# Reshaping a nanobody against a DUF7661 protein

The target is a DUF7661 domain-containing protein from a Rhodocyclaceae bacterium, possibly a single domain of it: MAEPWRARFDLFGRLIEVVQSGSGAWAAYLLGNEGKRRLADDIRIPAEVPAEGLAAWLDDTFHEWATPRRPAVRRVDEGGS

The starting binder is a nanobody of 119 residues: QVQLQESGGGLVQSGGSLRLSCAASRNIDDLYAIGWYRQAPGNQRELVASITRHGFTNYVDSVKGRFTISRDIAENTVYLQMNSLNPEDTAVYYCKGNEFRRGKYDEYWGKGTQVTVSS

Structure prediction before any mutation:
């Protein structure tokens, strides 16, 4: 059985995981200390956003959280840090 | 508020083409994403195609290769080019735009345009 598509992002210092359901809907989770995960109710990703657009959507939507140390959203499960 | 107005629907023979237009009352760059949904009788409304302000596109599998979404920012209009239509594409097509700000999500819908594909 194929695993659902997922990716992790550094959302201006907040580590999140985005998972795509079998229906194509997105769910976002805040990742806490020691791998604890809870649904991020305030991160409502529209179905219109494809996987390759997730970082851009998160950056635009939450850009008020940007700081000089964290100026942009980064995907972090592809070796970025 | 944003108003969305669809046009270009109608009756077409199987194998034919139509182009739907969605005109926005404000600059479409103010919307994060804009797209097309459709609803056939007895079904739930489903996403057909979308484009984000960054140019990322999404298509439902059943229309890939046949439908193309595009936008004209100068005209504040989004288009859905529909080729190789078949009767299963018959539905009311709705334009949807959305905005997202931290803690607030707004969506805007057009009134819909009927597309009917005869066999």
């Amino acid at each position: 059985m194929a695993e659902p598509w997922r990716a992790r992002f550094d959302l201006f210092g907040r580590l999140i995981e985005v998972v795509q359901s079998g229906s194509g809907a997105w769910a976002a989770y805040l990742l806490g200390n020691e791998g604890k995960r809870r649904l991020a109710d305030d991160i409502r990703i529209p179905a219109e956003v494809p996987a390759e657009g997730l970082a851009a959507w998160l950056d635009d939507t939450f850009h008020e959280w940007a700081t000089p140390r964290r100026p942009a959203v980064r995907r972090v499960d592809e070796g970025g840090s | 508020q944003v108003q969305l107005q669809e046009s270009g629907g109608g009756l077409v023979q199987s194998g034919g083409s139509l182009r739907l237009s969605c005109a926005a009352s404000r600059n479409i760059d103010d919307l994060y994403a804009i797209g097309w949904y459709r609803q056939a009788p007895g079904n739930q409304r489903e996403l057909v195609a979308s484009i984000t302000r960054h140019g990322f596109t999404n298509y439902v599998d059943s229309v890939k290769g046949r439908f193309t979404i595009s936008r004209d920012i100068a005209e504040n209009t989004v288009y859905l080019q529909m080729n190789s239509l078949n009767p299963e594409d018959t539905a009311v097509y709705y334009c949807k735009g959305n905005e997202f700000r931290r803690g607030k999500y707004d969506e805007y819908w057009g009134k819909g345009t009927q597309v009917t594909v005869s066999s």

Residues are numbered sequentially along each chain, without an antibody numbering scheme. All complexes here are computed, and their effects on binding are judged from those models without any measurement.

The site on the target combines a loop (D42, R44 and P46 through P50) with helical residues (E52, G53, A56, W57, D60 and T61). In the starting model, the binder's Y37, S50, K96 and N98 make polar contacts with target E48. Binder F56 covers target P50, E52 and G53, while binder Y32, H54 and F100 meet the helical surface around target W57 and D60. Each variant is made from, and compared with, the working design, meaning the best one so far.

## D29S and D106Y

What happens when an aspartate in CDR1 becomes serine and another in CDR3 becomes tyrosine?

The modelled interface deteriorates, and the pair is dropped. Neither aspartate has a lasting contact with the target, yet the variant cannot be placed on it reliably. The contacts offer no explanation, though an effect on loop shape or overall charge is possible.

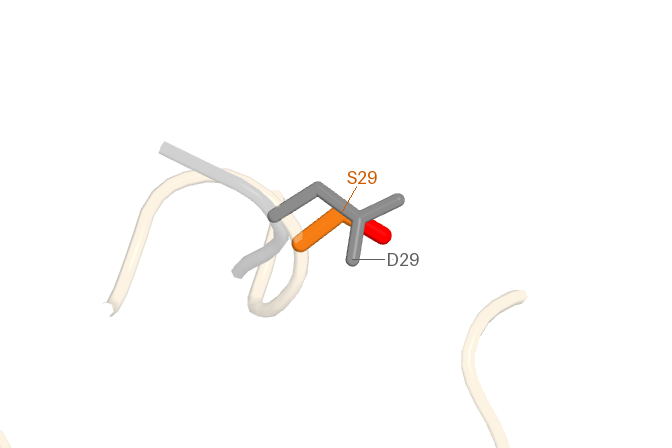
D29S, with no target residue near enough to draw; throughout the close-ups, old side chains are gray, new ones orange and target residues blue. Only one of the repeated predictions is pictured each time, with dashes for its possible hydrogen bonds; only those that persist from model to model count as bonds in the text.

## K104R

Does it matter which basic residue occupies this CDR3 position?

The change is predicted to be neutral, so lysine stays. Neither side chain engages the target consistently. Arginine offers more hydrogen-bond donors, but here they appear to have no partner.

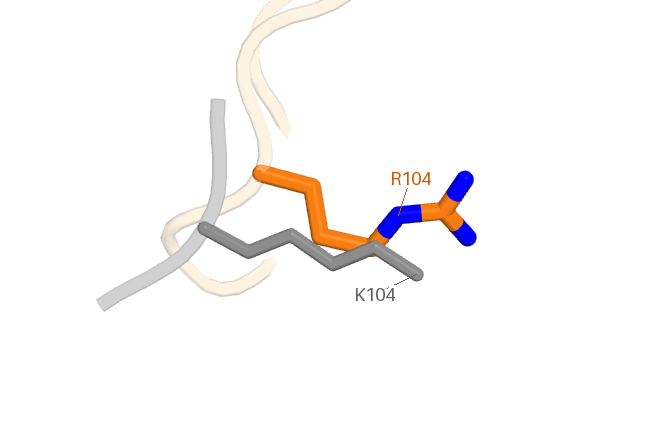
K104R, with no target residue close enough to appear.

## N58Y, K96Q and R102T

How does the binder fare with a new aromatic in CDR2 and less positive charge in CDR3?

The combination is computed to be unfavorable and is discarded. In the working design, N58 hydrogen-bonds to the backbone of target A47 and touches P50, K96 forms a salt bridge with target E48, and R102 rests against target F62. The variant's position is uncertain. Glutamine cannot supply a salt bridge, which is a plausible cost, but the other changes may matter as much.

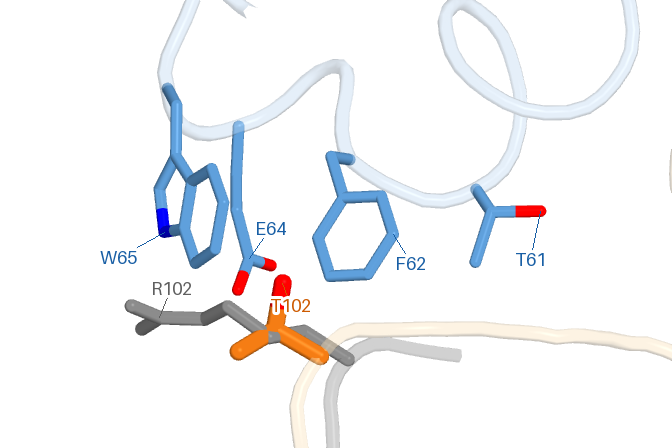
R102T beside target T61, F62, E64 and W65.

## T52S, H54R and D106P

What follows from a smaller hydroxyl residue and an arginine in CDR2, together with a proline in CDR3?

Predicted affinity decreases, and the working design stands. Binder T52 lies against target V49, and H54 contacts target A56 and D60, hydrogen-bonding to the latter. D106 has no regular partner. The variant has no dependable placement, so we can only infer causes: serine lacks threonine's methyl group, arginine may be too long for the histidine's spot, and proline restricts the backbone.

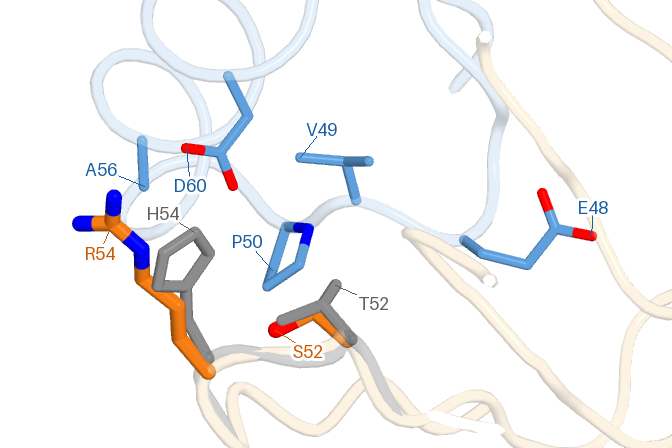
H54R and T52S, with the variant laid onto the earlier design's pose near target E48, V49, P50, A56 and D60.

## F56I and K96W

Suppose CDR2 gives up an aromatic ring while CDR3 acquires one. What is the result?

These changes are predicted to be deleterious and are not kept. Binder F56 spreads over target P50, E52 and G53, and K96 neutralizes target E48. No trustworthy complex emerges for the variant. Branched isoleucine may cover that shallow surface less well than a flat ring, and tryptophan puts uncharged bulk beside a carboxylate.

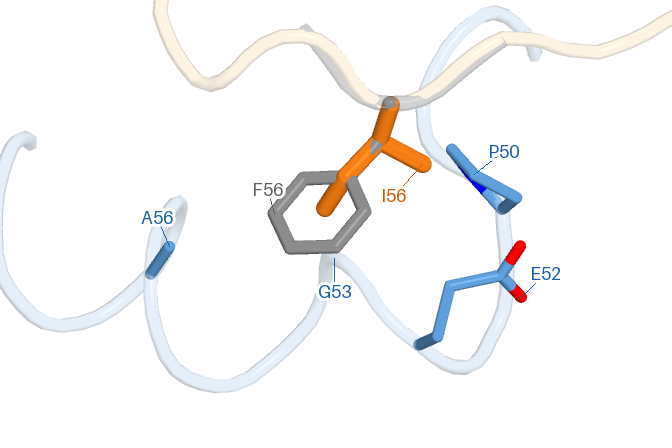
F56I, with the variant superimposed on the earlier design's pose beside target P50, E52, G53 and A56.

## Y32R, F56M and Y105L

What is the effect of exchanging an aromatic residue in each CDR for a nonaromatic one?

The set is predicted to be harmful, leaving the working design unchanged. Y32 nestles against target V49, W57 and D60 and hydrogen-bonds to the W57 backbone. F56 covers the patch around target P50, whereas Y105 only grazes P46. The variant's binding geometry is unresolved. Flexible side chains may be poor substitutes for the well-seated rings at 32 and 56, although no single change is isolated.

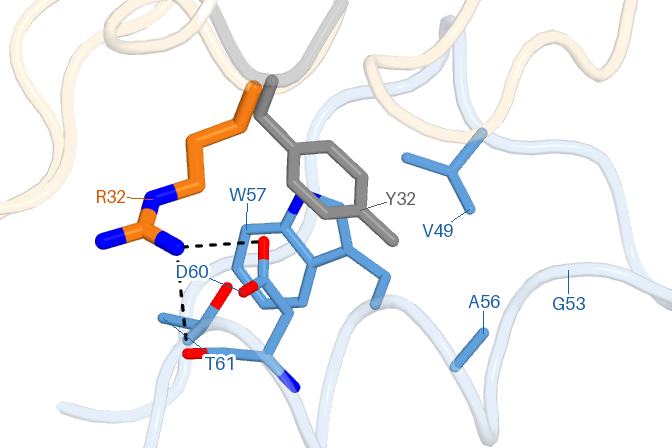
Y32R among target V49, G53, A56, W57, D60 and T61.

## G103R and Y105N

How does CDR3 respond when a glycine becomes arginine and a tyrosine becomes asparagine?

The modelled interface improves, and this variant becomes the working design. G103 has no persistent contact, but R103 reaches target F62 and W65. N105 sits against target P46, which tyrosine only brushes. Elsewhere, binder F100 shifts its contact from target W57 to D60, and A33 leaves target E48.

Arginine's long chain and flat, charged tip suit aromatic surfaces, and the smaller asparagine may let the loop settle closer. Either change could account for the gain.

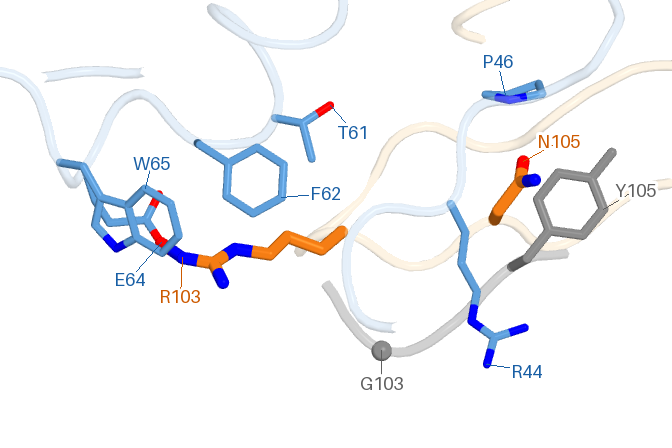
G103R and Y105N, with the old binder laid onto the new pose near target R44, P46, T61, F62, E64 and W65.

## R53K

What does swapping arginine for lysine do in CDR2?

The change is predicted to be beneficial and is carried forward. Both side chains make only glancing contact with target D60, so the direct contacts do not explain the gain. The surroundings adjust: binder L47 meets target A47, and F100 returns from target D60 to W57, while H54 loosens against D60 and N98 leaves P46. Lysine may permit slightly different seating while retaining the positive charge.

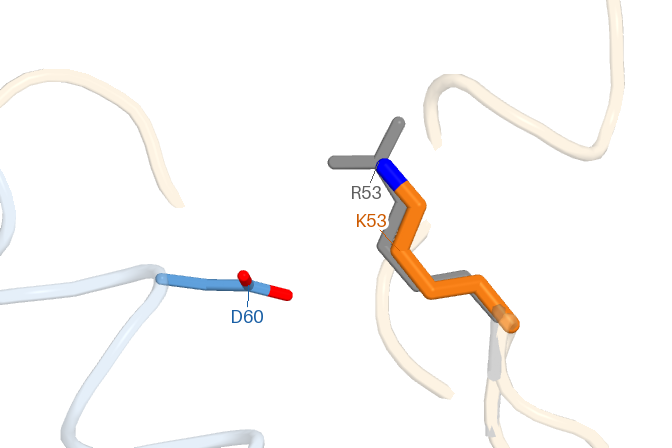
R53K next to target D60.

## D106Y

What does this aspartate-to-tyrosine change do by itself?

It is predicted to be harmless, but brings no gain and is not adopted. Neither residue holds a contact with the target, and binder L47 slips away from target A47. This suggests that the earlier loss with D29S and D106Y came from D29S or the pairing, although the working design has changed since then.

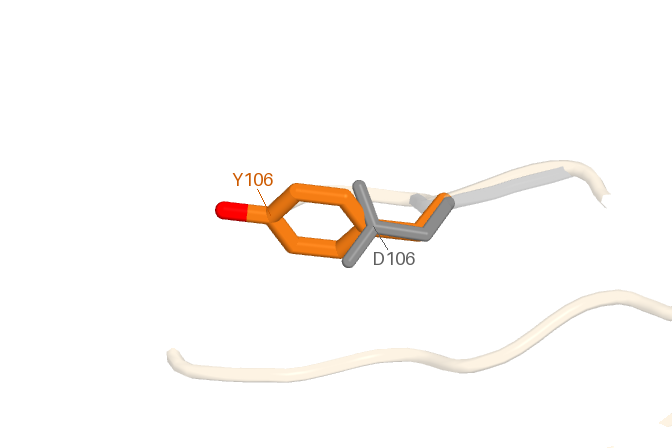
D106Y, with no target residue within drawing range.

## R103K

Can lysine stand in for arginine at this CDR3 position?

Predicted affinity decreases, so arginine is retained. In the current model, R103 lies against target T61, F62 and W65 and forms a salt bridge with E64. Lysine keeps only the F62 contact. Binder F100 also moves from target W57 to D60, and L47 leaves target A47.

Since the charge is unchanged, shape probably matters. Arginine's broad guanidinium group can lie along aromatic rings while pairing with an acid, which lysine's compact amine does less readily.

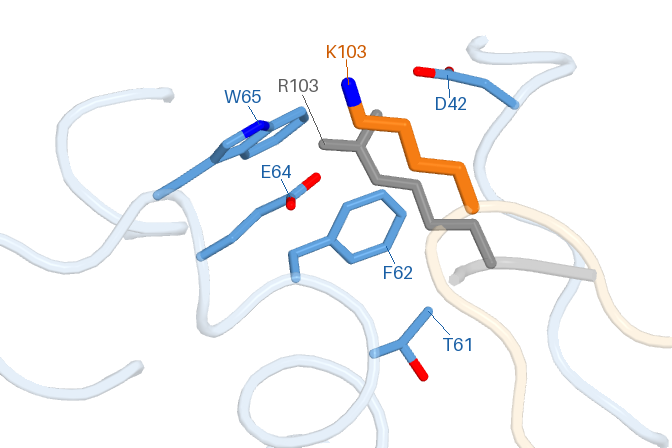
R103K near target D42, T61, F62, E64 and W65.

## F56W and N98R

What comes of enlarging a side chain in CDR2 and another in CDR3?

The pair is computed to be strongly unfavorable and is rejected. Binder F56 covers target P50, E52 and G53, and N98 hydrogen-bonds to target E48. The model cannot settle on a position for the variant. Arginine might seem a natural partner for E48, but binder K96 already pairs with that acid. Crowding at either changed position is a possible explanation.

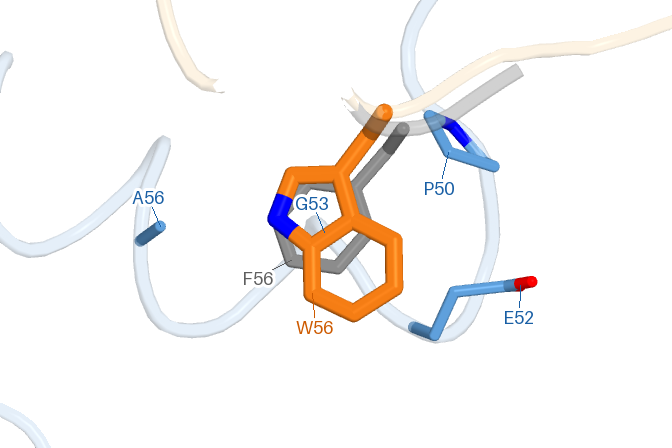
F56W beside target P50, E52, G53 and A56.

## S50T and N58H

How do an added methyl group and an imidazole ring affect CDR2?

The modelled interface deteriorates, and neither change is kept. T50 preserves serine's contact with target E48, including the backbone hydrogen bond. H58 only skims target P50, where asparagine rests more fully. Binder N105 gains contact with target P46, but L47 loses target A47 and E48, and T52 loses target V49. The extra bulk may nudge this face of the binder away from the target loop.

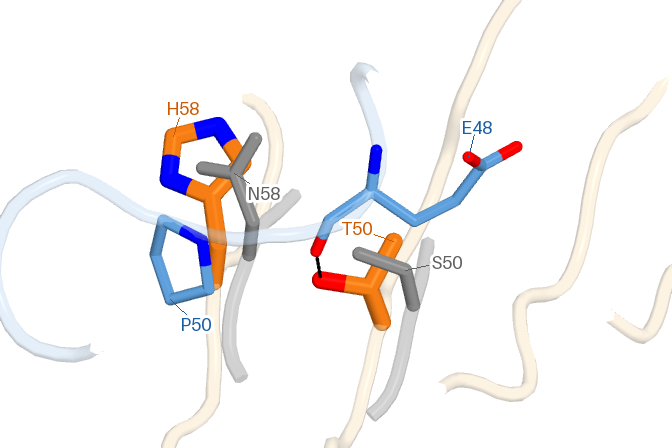
S50T and N58H alongside target E48 and P50.

## F56Y and K96R

What happens when each residue is replaced by a close chemical relative?

Predicted affinity decreases sharply, and the working design stays. The F56 ring covers the patch around target G53, and K96 holds its salt bridge to target E48, but the variant yields no credible arrangement. Aromaticity and charge are both preserved, so at least one position may need an exact fit. Every replacement of either residue comes with other changes, so their separate costs are unknown.

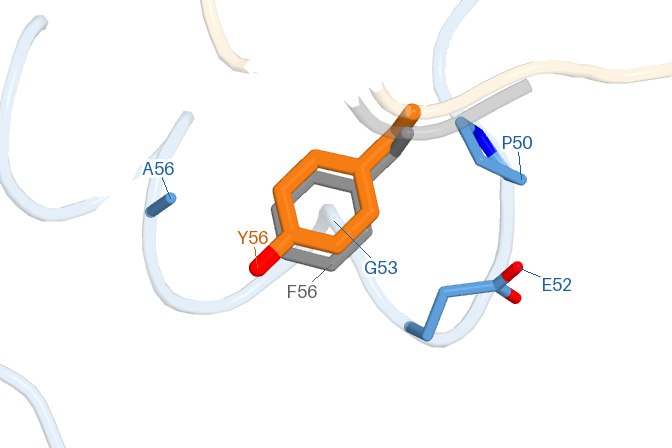
F56Y near target P50, E52, G53 and A56.

## K53S and T57V

What if CDR2 loses a positive charge at one position and swaps a hydroxyl for a methyl at another?

The variant is predicted to be strongly deleterious and is set aside. Binder residue 53 grazes target D60 before and after, and binder residue 57 likewise grazes target P50 and E52. The only contact lost is between binder T52 and target V49, which seems too little to explain so large a drop. Weaker attraction to the acidic surface or altered loop shape could contribute.

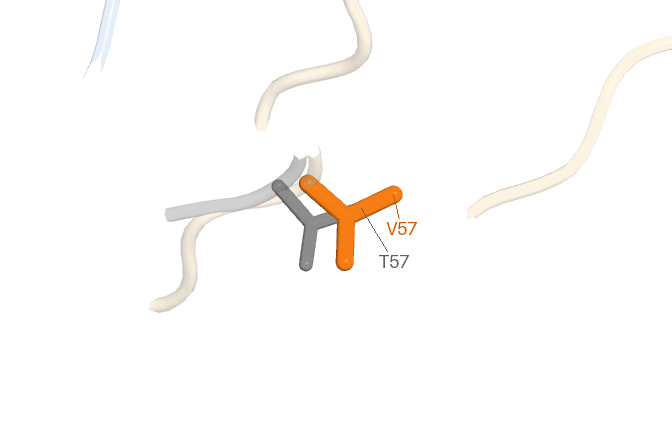
T57V, with no target residue near enough to be shown.

## Y32F

What is the effect of removing just the hydroxyl from this CDR1 tyrosine?

The change is predicted to be harmful, so tyrosine remains. Phenylalanine still contacts target V49, W57 and D60 and adds A56, but the hydrogen bond to the W57 backbone disappears. Binder K53 gains a salt bridge with target D60, while T52 loses target V49. The new contacts do not make up the difference, suggesting that the hydroxyl helps anchor the ring.

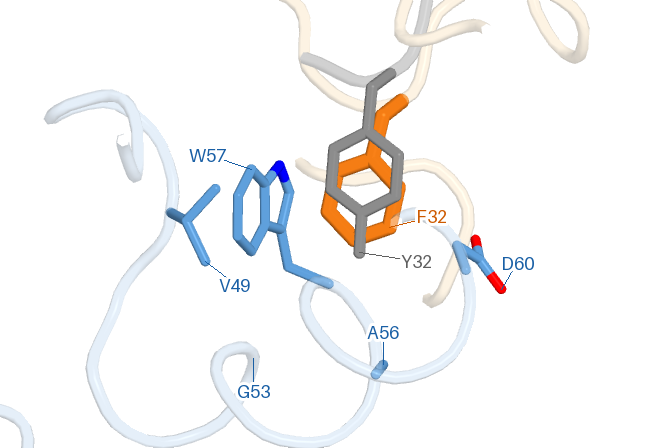
Y32F among target V49, G53, A56, W57 and D60.

## Y32L, S50K and F100W

How does the binder fare with a leucine in CDR1, a lysine in CDR2 and a tryptophan in CDR3?

The modelled interface deteriorates severely, and all three changes are dropped. In the working design, Y32 and S50 hydrogen-bond to the backbones of target W57 and E48 respectively, and F100 lies against target P46 and W57. Where the variant would sit is unclear. Leucine cannot make tyrosine's hydrogen bond, and the larger lysine and tryptophan may overfill their spaces.

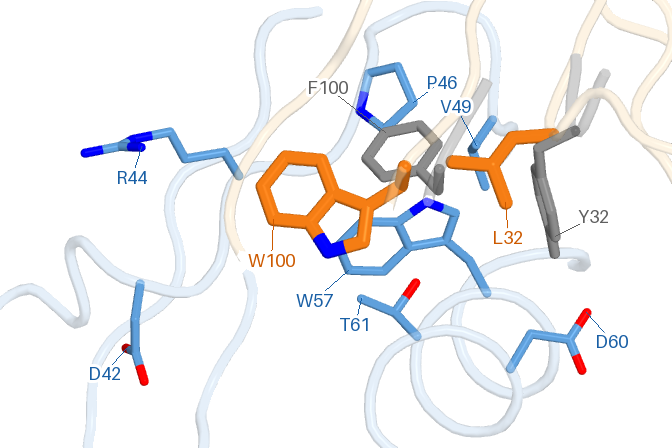
Y32L and F100W, with the variant overlaid on the earlier design's pose near target R44, P46, V49, W57, D60 and T61.

## N98V, F100T and K104R

What results from placing valine, threonine and arginine together in CDR3?

Predicted affinity increases greatly, and this variant becomes the working design. V98 gives up asparagine's hydrogen bond to target E48 and instead rests on P46. T100 leaves P46, contacts target W57 and T61, and hydrogen-bonds to W57. R104, like the lysine it replaces, has no stable partner. Binder N105 now meets target P46 and hydrogen-bonds to the R44 backbone, while Y37 loosens against target E48 and L47 loses target A47 and E48.

Valine suits proline's nonpolar ring, and threonine offers a hydroxyl while taking less room than phenylalanine. K104R alone was neutral in the starting design, so the gain probably comes from positions 98 and 100, whose contributions cannot be separated.

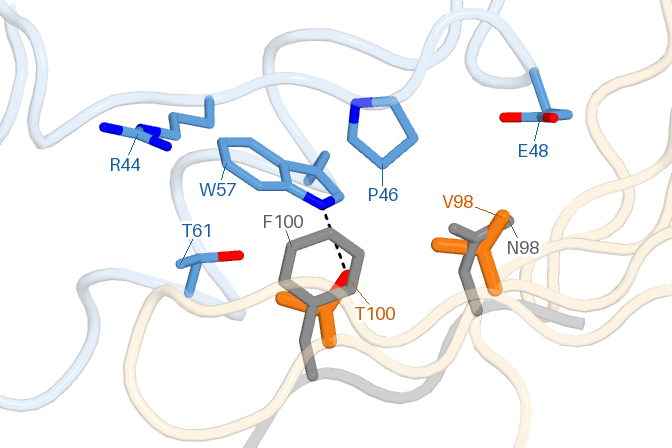
F100T and N98V beside target R44, P46, E48, W57 and T61.

## D30N

Does replacing this CDR1 acid with its amide make a difference?

The change is predicted to be neutral and is not adopted. Neither side chain maintains contact with the target. The backbone of binder R103 gains a hydrogen bond to target R44, with no appreciable effect on the outcome.

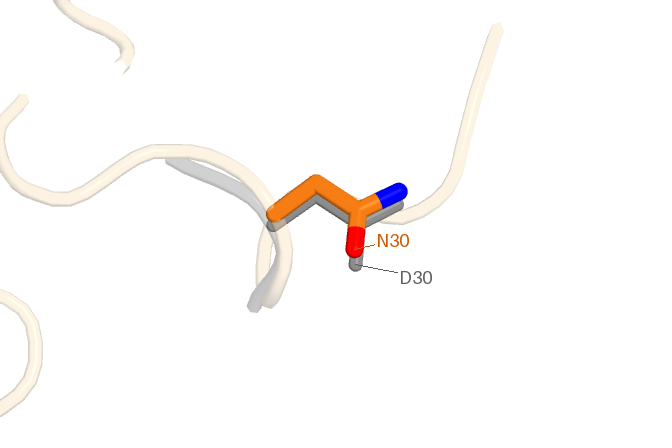
D30N, with no target residue close enough to draw.

## What the predictions favor

The best design carries R53K, N98V, F100T, G103R, K104R and Y105N. Its complex is modelled with confidence, and its predicted binding is far better than that of the starting nanobody.

Its sequence is: QVQLQESGGGLVQSGGSLRLSCAASRNIDDLYAIGWYRQAPGNQRELVASITKHGFTNYVDSVKGRFTISRDIAENTVYLQMNSLNPEDTAVYYCKGVETRRRRNDEYWGKGTQVTVSS

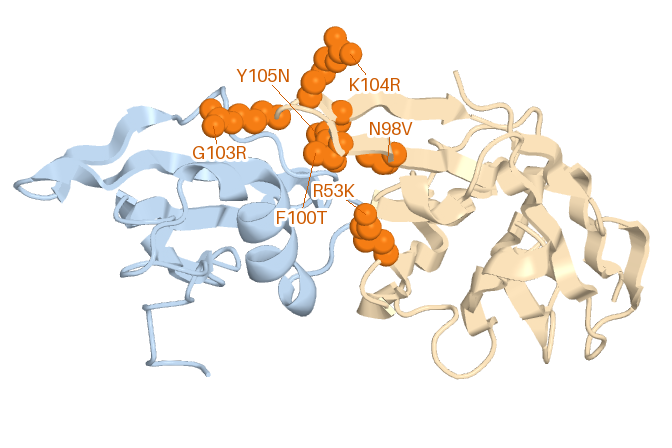
The whole final complex, with the target pale blue, the binder pale orange and side chains that differ from the start as orange spheres.

The predictions favor a compact polar cluster around target E48, with binder K96 supplying the salt bridge, Y37 a hydrogen bond and the small S50 a bond to the backbone. Along the rest of that loop, binder V98 and N105 meet P46, T52 meets V49, and N58 meets P50.

On the helical surface, the models favor tyrosine at binder position 32, for both its ring and its bond to the W57 backbone. Binder F56 covers P50, E52 and G53, H54 hydrogen-bonds to D60, and the small, polar T100 engages W57 and T61. Lysine is preferred to arginine at binder position 53, and the reverse holds at 103, although R103's contacts around target F62 are not among the steady ones in the final model.

The predictions argue against removing the Y32 hydroxyl and, less directly, against replacing F56 or K96, adding bulk around target E48, or combining K53S with T57V. The single changes tried at binder positions 30, 104 and 106, which lack lasting target contacts, offer no computed gain.